Scientist: A tryptophan stands out at this site, in a loop between an arginine-bearing helix and a strand. The target is the UPF0102 protein GCM10011594_07620 from Actinomycetota, and the binder is a nanobody, numbered sequentially along its chain.

Target sequence: MTATTDELGRRGEDLAVGFLERQGLVVISRNWRCREGEIDVVATDGIDQVVFCEVKTRSGTGFGTPAESVTPDKRRRLRRLAQLYLSQHVDRWVRVRFDVVAVLCRPGVPPTVEHVRAAF

Starting nanobody: QVQLQESGGGLVQAGGSLRLSCAASGNTSDLDQMGWYRQAPGKEREFVAGINGLGAKYYADSVKGRFTISRDNAKNTVYLQMNSLKPEDTAVYYCAVFLFTGGRGGGRDDYWGQGTQVTVSS

Here is the predicted structure of the unmutated complex.
């Protein structure tokens, strides 16, 4: 059965989280929301770095890079959301990094993950 | 690239105050996270205070209530007001900025000043 768009997004996010955890990150929040928007994934290295990750999931043979899909306006909003998250949920100084994880889920093919560290 | 220059250090008696300044120059359009670190002789560099682009301020436990960080965006300058100084505060104080350059190789550009000496005598 072909996954719906919502099911594809959930699968992609699950795959992205698993990938990030295999990279040694600890995921501390998923789909964090406030009045100004949402952050897909928040993770930490357990030491002094917090990673804010945008997850892009697709099922087709799209073109273009994951970093190019995050517009300058989206980058500004994500940075603003990250600062709000830190002020509310992190009581110590941390280094901040913004990543993009692109997940390609094609029917009949093992999914692939492309991770762009410090994408913006 | 960003260049950072600290100033305002010196010798002061315990209980006294100093105000450090860190002026940023060069390509400063991405200065979101600026902070102060310090390193005493024979010890590792440690975090002192930081400020983000929305003005949220963070302090090491050892300086809370005594130090205040602030920023003047018009001058691209961050300040550290240090009150009730103790001999344990003696260190070289460094200003830092953390920027991320992005891409598949994913990098982070850490910019540090050359440091300013703070010496607190008993």
């Amino acid at each position: 059965m072909t996954a719906t768009t919502d099911e594809l997004g959930r699968r992609g996010e699950d795959l992205a989280v698993g990938f990030l955890e295999r990279q040694g990150l600890v995921v501390i929040s998923r789909n964090w929301r406030c009045r100004e928007g949402e952050i897909d994934v928040v993770a930490t290295d357990g030491i002094d770095q917090v990673v804010f990750c945008e997850v892009k999931t697709r099922s087709g043979t799209g073109f273009g890079t994951p970093a190019e899909s995050v517009t300058p306006d989206k980058r500004r909003r994500l940075r603003r959301l990250a600062q709000l998250y830190l002020s509310q949920h992190v009581d110590r100084w941390v280094r901040v990094r913004f990543d993009v994880v692109a997940v390609l889920c094609r029917p009949g093919v093992p999914p692939t993950v492309e991770h762009v560290r410090a994408a913006f | 690239q960003v260049q950072l220059q600290e100033s305002g250090g010196g010798l002061v008696q315990a209980g006294g105050s100093l105000r450090l300044s860190c002026a940023a120059s060069g390509n400063t359009s991405d200065l979101d996270q600026m902070g102060w670190y310090r390193q005493a002789p024979g010890k590792e560099r440690e975090f002192v205070a930081g400020i983000n682009g929305l003005g949220a301020k963070y302090y090491a436990d050892s300086v809370k209530g005594r130090f205040t960080i602030s920023r003047d965006n018009a001058k691209n300058t961050v300040y550290l007001q240090m009150n009730s100084l103790k001999p344990e505060d003696t260190a070289v104080y460094y200003c830092a900025v953390f920027l991320f350059t992005g891409g598949r190789g994913g990098g982070r550009d850490d910019y540090w000043g050359q440091g300013t000496q703070v010496t607190v005598s008993s």

Colleague: That tryptophan is the target's W93. All the structures and outcomes here are computed, with no measured affinities behind them.

Scientist: The first trial is D30N+F100V+G103R. The binder's D30 in CDR1 grazes the target's R79. In CDR3, F100 rests on the target's V96 and R97, and G103 skims V116 to A119. Is the change predicted to be favourable?

Colleague: No, unfavourable. No reliable pose emerges. Lost aromatic bulk or added positive charge near the target's arginines could be responsible, but the substitutions can't be separated.

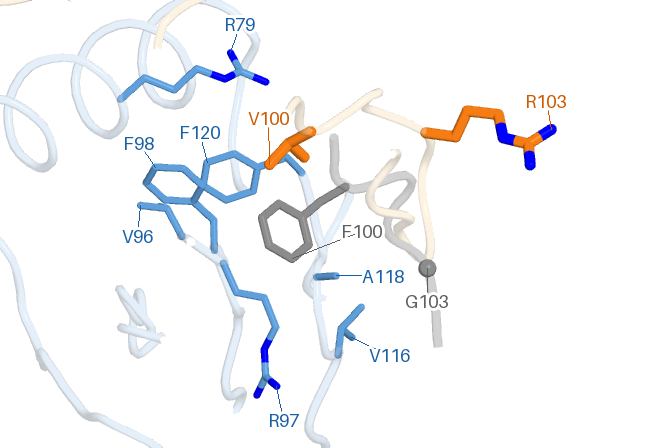
F100V and G103R near the target's V96, R97 and A118, with old side chains gray, new ones orange and target residues blue. Each close-up shows one of several predicted models, with close polar atoms joined by dashes; the text goes by what most predictions agree on, which may be fewer bonds.

Scientist: Does F100Y, at the ring lying against the target's V96 and R97, do anything to predicted binding?

Colleague: Yes, it weakens it, and the placement becomes uncertain. There may be no room or partner for the added hydroxyl.

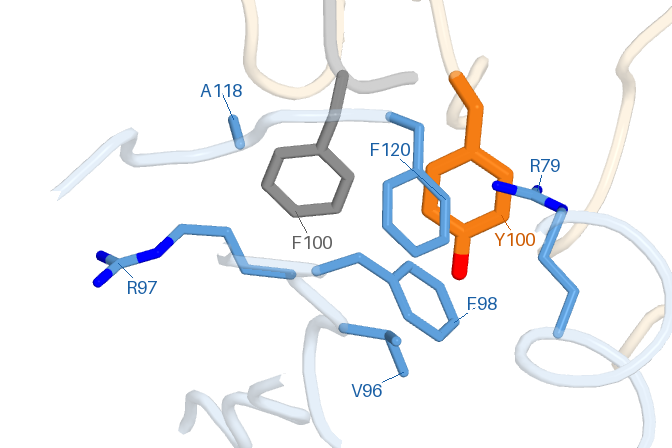
F100Y laid onto the earlier design's pose, near the target's V96, R97 and F120.

Scientist: The binder's D32 in CDR1 forms a salt bridge with the target's R79. True or false: D32W is predicted to outperform the baseline.

Colleague: False, they roughly tie, so D32 stays. The tryptophan lies against the target's Q83 and V96, and the binder's G53 gains a backbone hydrogen bond to Q83. These plausibly offset the lost salt bridge.

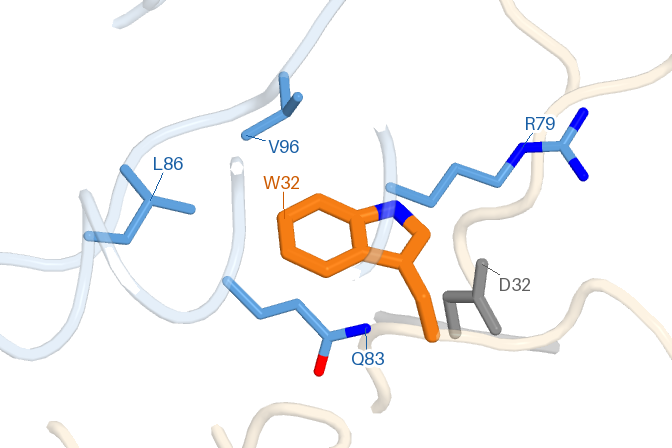
D32W beside the target's R79, Q83 and V96.

Scientist: F100W enlarges the binder's ring next to the target's V96 and R97. Keep or toss?

Colleague: Toss; predicted binding worsens, with no dependable pose. Tyrosine and tryptophan both fall short, suggesting that phenylalanine's size and nonpolar edge suit this spot.

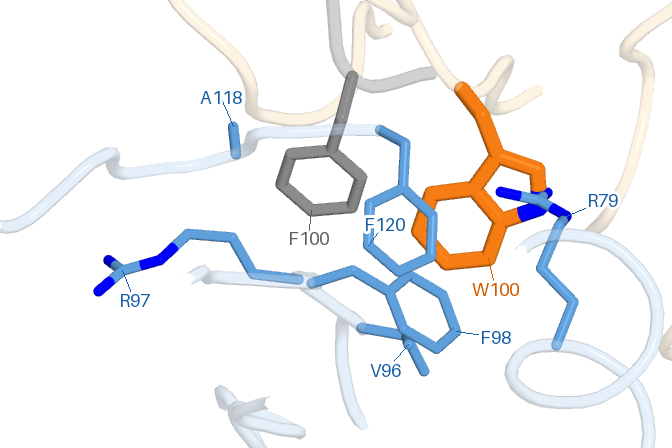
F100W laid onto the earlier design's pose, near the target's V96, R97 and F120.

Scientist: The binder's T101 in CDR3 just brushes the target's A118. Is predicted binding up, down or flat after T101I?

Colleague: Down, and the model can't settle on a complex. So faint a contact doesn't explain that, though the threonine hydroxyl might help shape the loop.

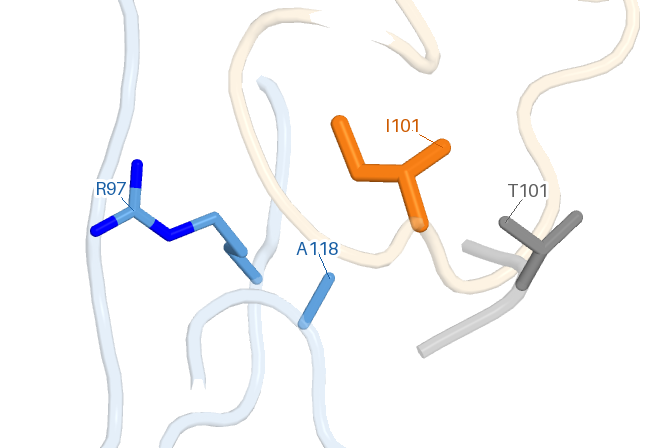
T101I laid onto the earlier design's pose, near the target's R97 and A118.

Scientist: The binder's G50 in CDR2 lightly touches the target's W93. Would G50V be favourable?

Colleague: No, it is predicted to be unfavourable, with no convincing pose. The binder's Q33, F47, Y58 and F98 already surround W93, so valine may take space the indole ring needs.

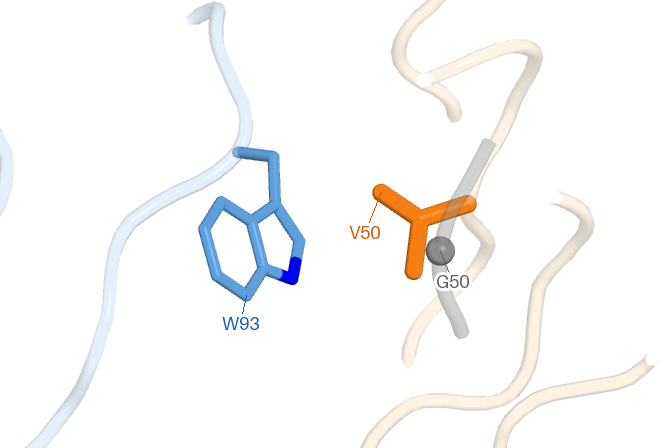
G50V beside the target's W93.

Scientist: The binder's A56 in CDR2 grazes S87 on the target's helix. Does A56T do anything to binding?

Colleague: Yes, it is expected to weaken it, and the docking becomes doubtful. A branched side chain may be too bulky this near the helix.

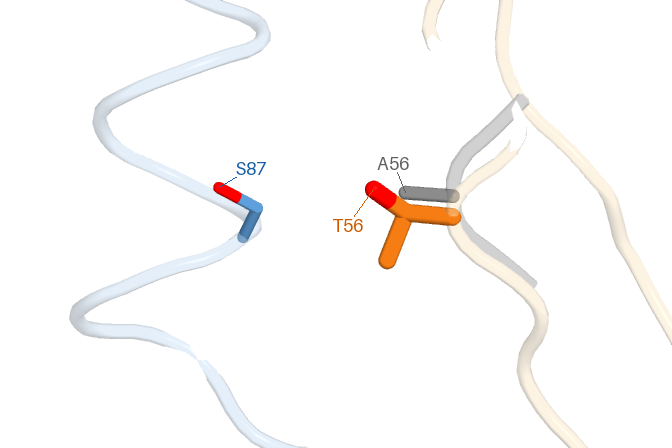
A56T beside the target's S87.

Scientist: Now N52S+Y58N+G103E. In CDR2, N52 skims the target's Q83 and W93, while Y58 leans on R92 and W93. The binder's G103 brushes V116 to A119. True or false: the model puts this variant above the baseline.

Colleague: False, it underperforms and has no trustworthy pose. Removing the ring beside W93 is a possible cause, but the other substitutions could contribute.

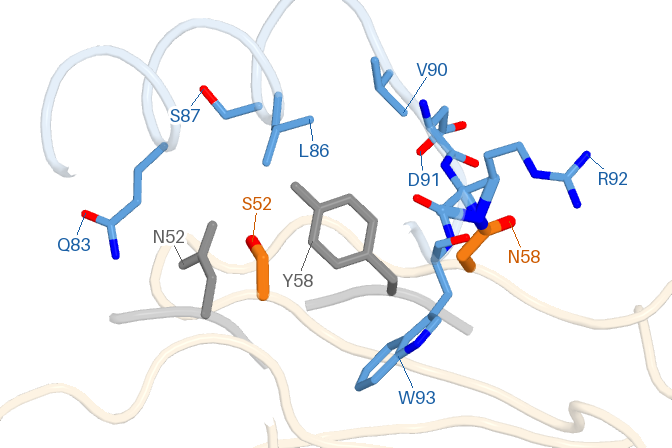
Y58N and N52S near the target's Q83, R92 and W93.

Scientist: Y58H alone swaps the binder's ring against the target's R92 and W93 for another. Keep or toss?

Colleague: Toss; computed binding worsens and the pose is unresolved. Histidine is shorter and more polar, and probably covers that loop less well.

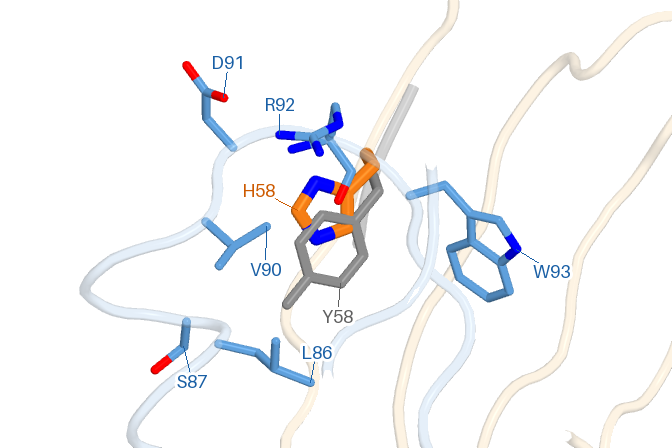
Y58H beside the target's D91, R92 and W93.

Scientist: G50A adds a methyl where the binder's glycine just meets the target's W93. Up, down or flat?

Colleague: Down in the prediction, again without a secure placement. Together with valine, this suggests that even a small side chain crowds W93 or disturbs the binder's backbone.

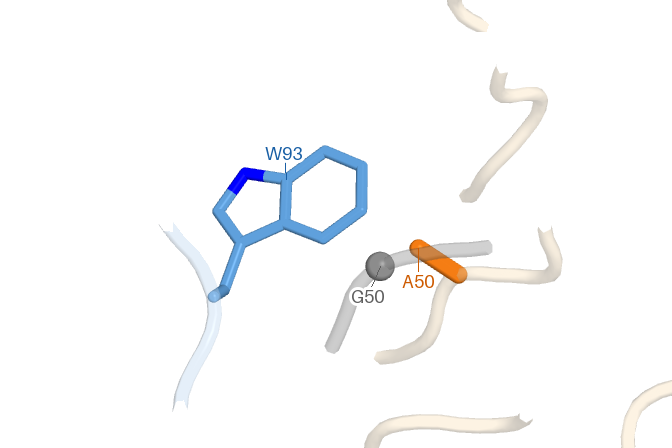
G50A beside the target's W93.

Scientist: The binder's L54 in CDR2 sits against the target's Q83 and hydrogen-bonds to it through the backbone. Is L54F favourable?

Colleague: It is predicted to be neutral, so leucine stays. The ring spreads over the target's R80, Q83 and L84, but the hydrogen bond goes and the pose shifts. The binder's A56, Y58 and T101 gain contact with S87, D91 and R79 respectively. The extra bulk seems to rearrange the fit without improving it.

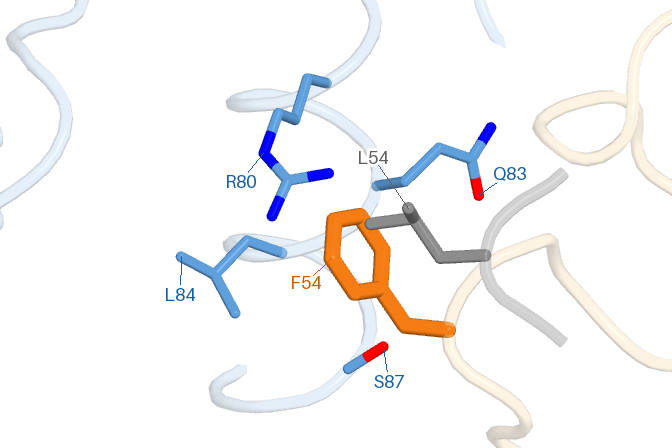
L54F beside the target's R80, Q83 and L84.

Scientist: In D32Y+G53T+F98V, the binder's D32 pairs with the target's R79, G53 in CDR2 grazes Q83, and F98 in CDR3 lies against W93 and R95. Does this do anything to binding?

Colleague: Yes, it weakens predicted binding and leaves no credible pose. Several parts of the interface change together, so no single substitution can be blamed.

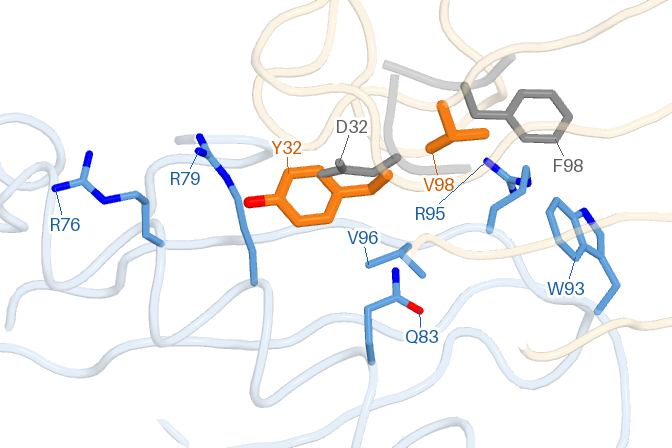
D32Y and F98V near the target's R79, W93 and R95.

Scientist: G53Q gives a side chain to the binder's glycine that brushes the target's Q83. True or false: it would outperform the baseline.

Colleague: True, by a large predicted margin, and it becomes the baseline. The glutamine itself only skims the target's R79 and Q83. Elsewhere, the binder's D32 gains a backbone hydrogen bond to Q83, and Y58 bonds to the backbone of V90 and rests on D91. The benefit looks indirect, perhaps because replacing a flexible glycine steadies CDR2.

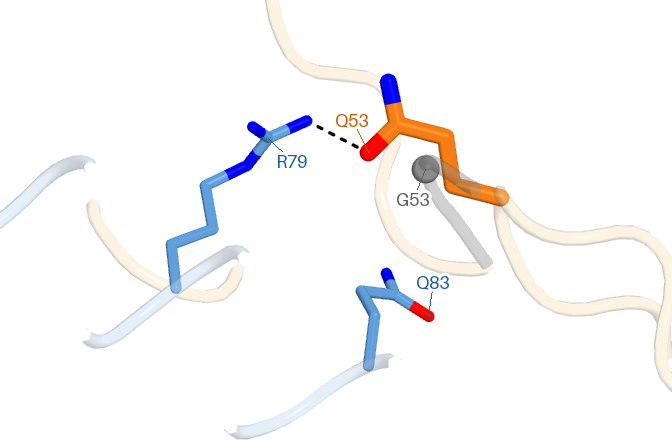
G53Q beside the target's R79 and Q83.

Scientist: In this baseline, the binder's L54 lies on the target's Q83 and L84. L54I: keep or toss?

Colleague: Toss; predicted binding worsens. Isoleucine touches the same residues, and the binder's N52 now meets and hydrogen-bonds to Q83, but Y58 loses its bond to the target's V90. Branching nearer the backbone may nudge CDR2 unhelpfully with these neighbours.

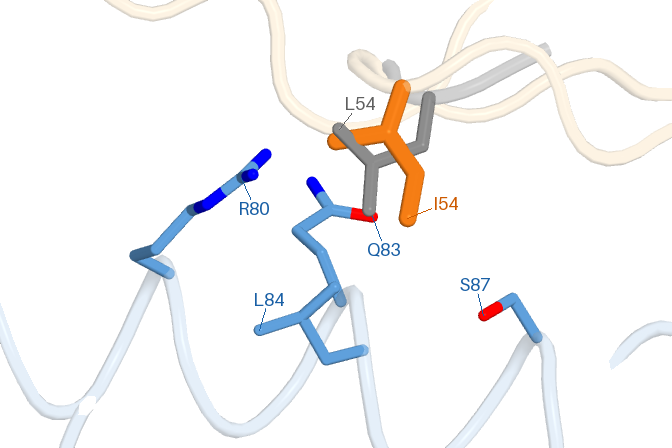
L54I beside the target's Q83 and L84.

Scientist: The binder's N52 makes only glancing contact with the target's Q83, L86 and W93. Up, down or flat after N52L?

Colleague: Up in the prediction, so it joins G53Q in the baseline. Leucine settles against the target's L86. A nonpolar side chain probably suits that greasy patch better than an amide.

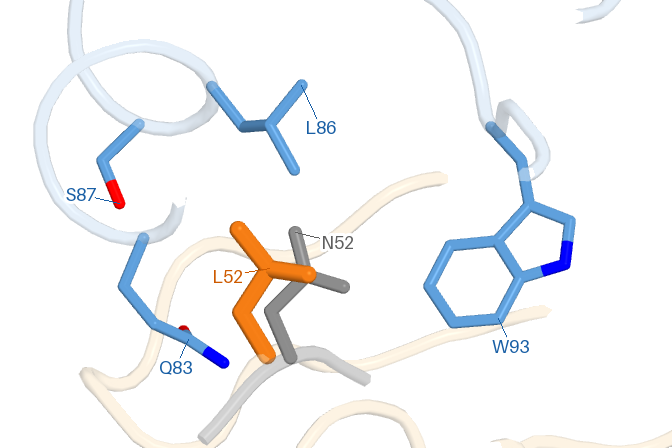
N52L near the target's Q83, L86 and W93.

Scientist: Next is A56N+Y58D+R108Q. The binder's A56 rests on the target's S87. Y58 hydrogen-bonds to the backbone of L86 and V90 and covers D91, R92 and W93. R108 in CDR3 has no consistent contact. Is this favourable?

Colleague: No, it is predicted to be far worse, with no reliable complex. I suspect Y58D, which removes the ring and its hydroxyl and puts negative charge near the target's D91, but it isn't isolated here.

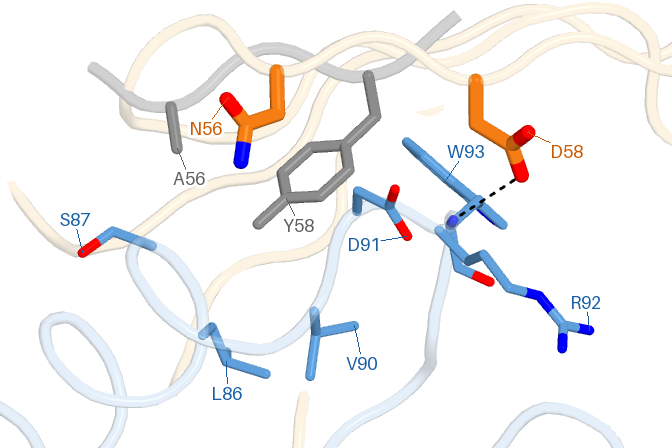
Y58D and A56N near the target's S87, D91, R92 and W93.

Scientist: Consider G35S+L54I+F98P. The binder's G35 in CDR1 has no lasting contact, L54 lies on the target's Q83 and L84, and F98 leans on W93 and R95. Does this do anything to binding?

Colleague: Yes, it strengthens predicted binding, and all three are carried forward. S35 meets the target's W93, while P98 makes no steady contact. I54 still covers Q83 and L84 and adds a backbone hydrogen bond to Q83. The binder's L52 gains contact with Q83 and W93, and D32 trades its backbone bond to Q83 for packing. The binder's Y37 loses its hydrogen bond to W93, and F100 leaves the target's A82.

The pocket around W93 may be reshaped, but no one substitution earns the credit. L54I alone is unfavourable on the earlier baseline, so its effect may depend on its neighbours, or the other substitutions may outweigh it.

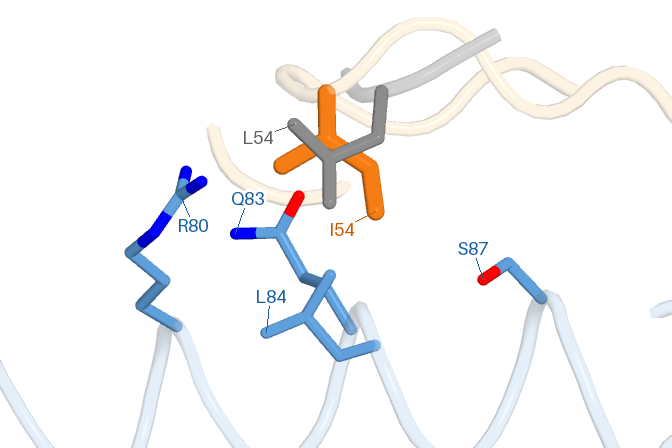
L54I near the target's R80, Q83, L84 and S87.

Scientist: Which design comes out best overall?

Colleague: The one carrying G35S+N52L+G53Q+L54I+F98P. It is predicted to bind far better than the start, with a confidently modelled interface.

Final nanobody: QVQLQESGGGLVQAGGSLRLSCAASGNTSDLDQMSWYRQAPGKEREFVAGILQIGAKYYADSVKGRFTISRDNAKNTVYLQMNSLKPEDTAVYYCAVPLFTGGRGGGRDDYWGQGTQVTVSS

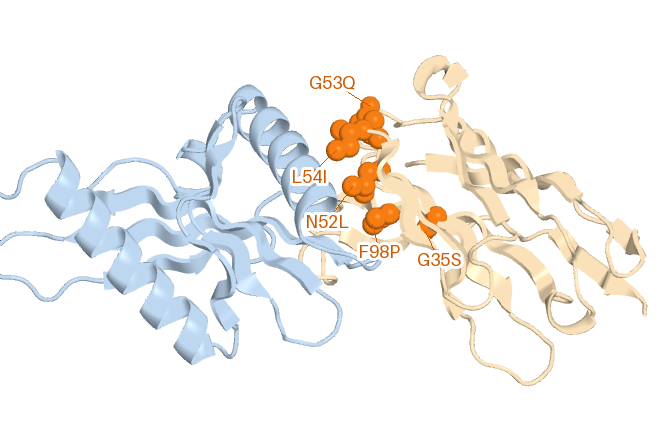
The whole final complex, with the target pale blue, the binder pale orange and side chains that differ from the start as orange spheres.

Scientist: What does this target want from a binder?

Colleague: The predictions favour enclosing the target's W93 with the binder's Q33, S35, F47, L52 and Y58, while G50 leaves it room. Tyrosine suits position 58, where it both covers the loop and bonds to the target's backbone. Along the helix from Q83 to S87, they favour leucine at 52, glutamine at 53, an aliphatic residue at 54 and a small one at 56.

In the final model, the binder's D30 and D32 pair with the target's R79, and D110 pairs with R95, although tryptophan can stand in at 32 in the starting design. Phenylalanine is favoured at 100, where it ends up against the target's A119 and F120.

The predictions argue against adding a side chain at 50, enlarging 56, replacing the rings at 58 or 100, or putting isoleucine at 101. They favour a snug, largely nonpolar fit around W93 and L86, with acidic residues facing the flanking arginines.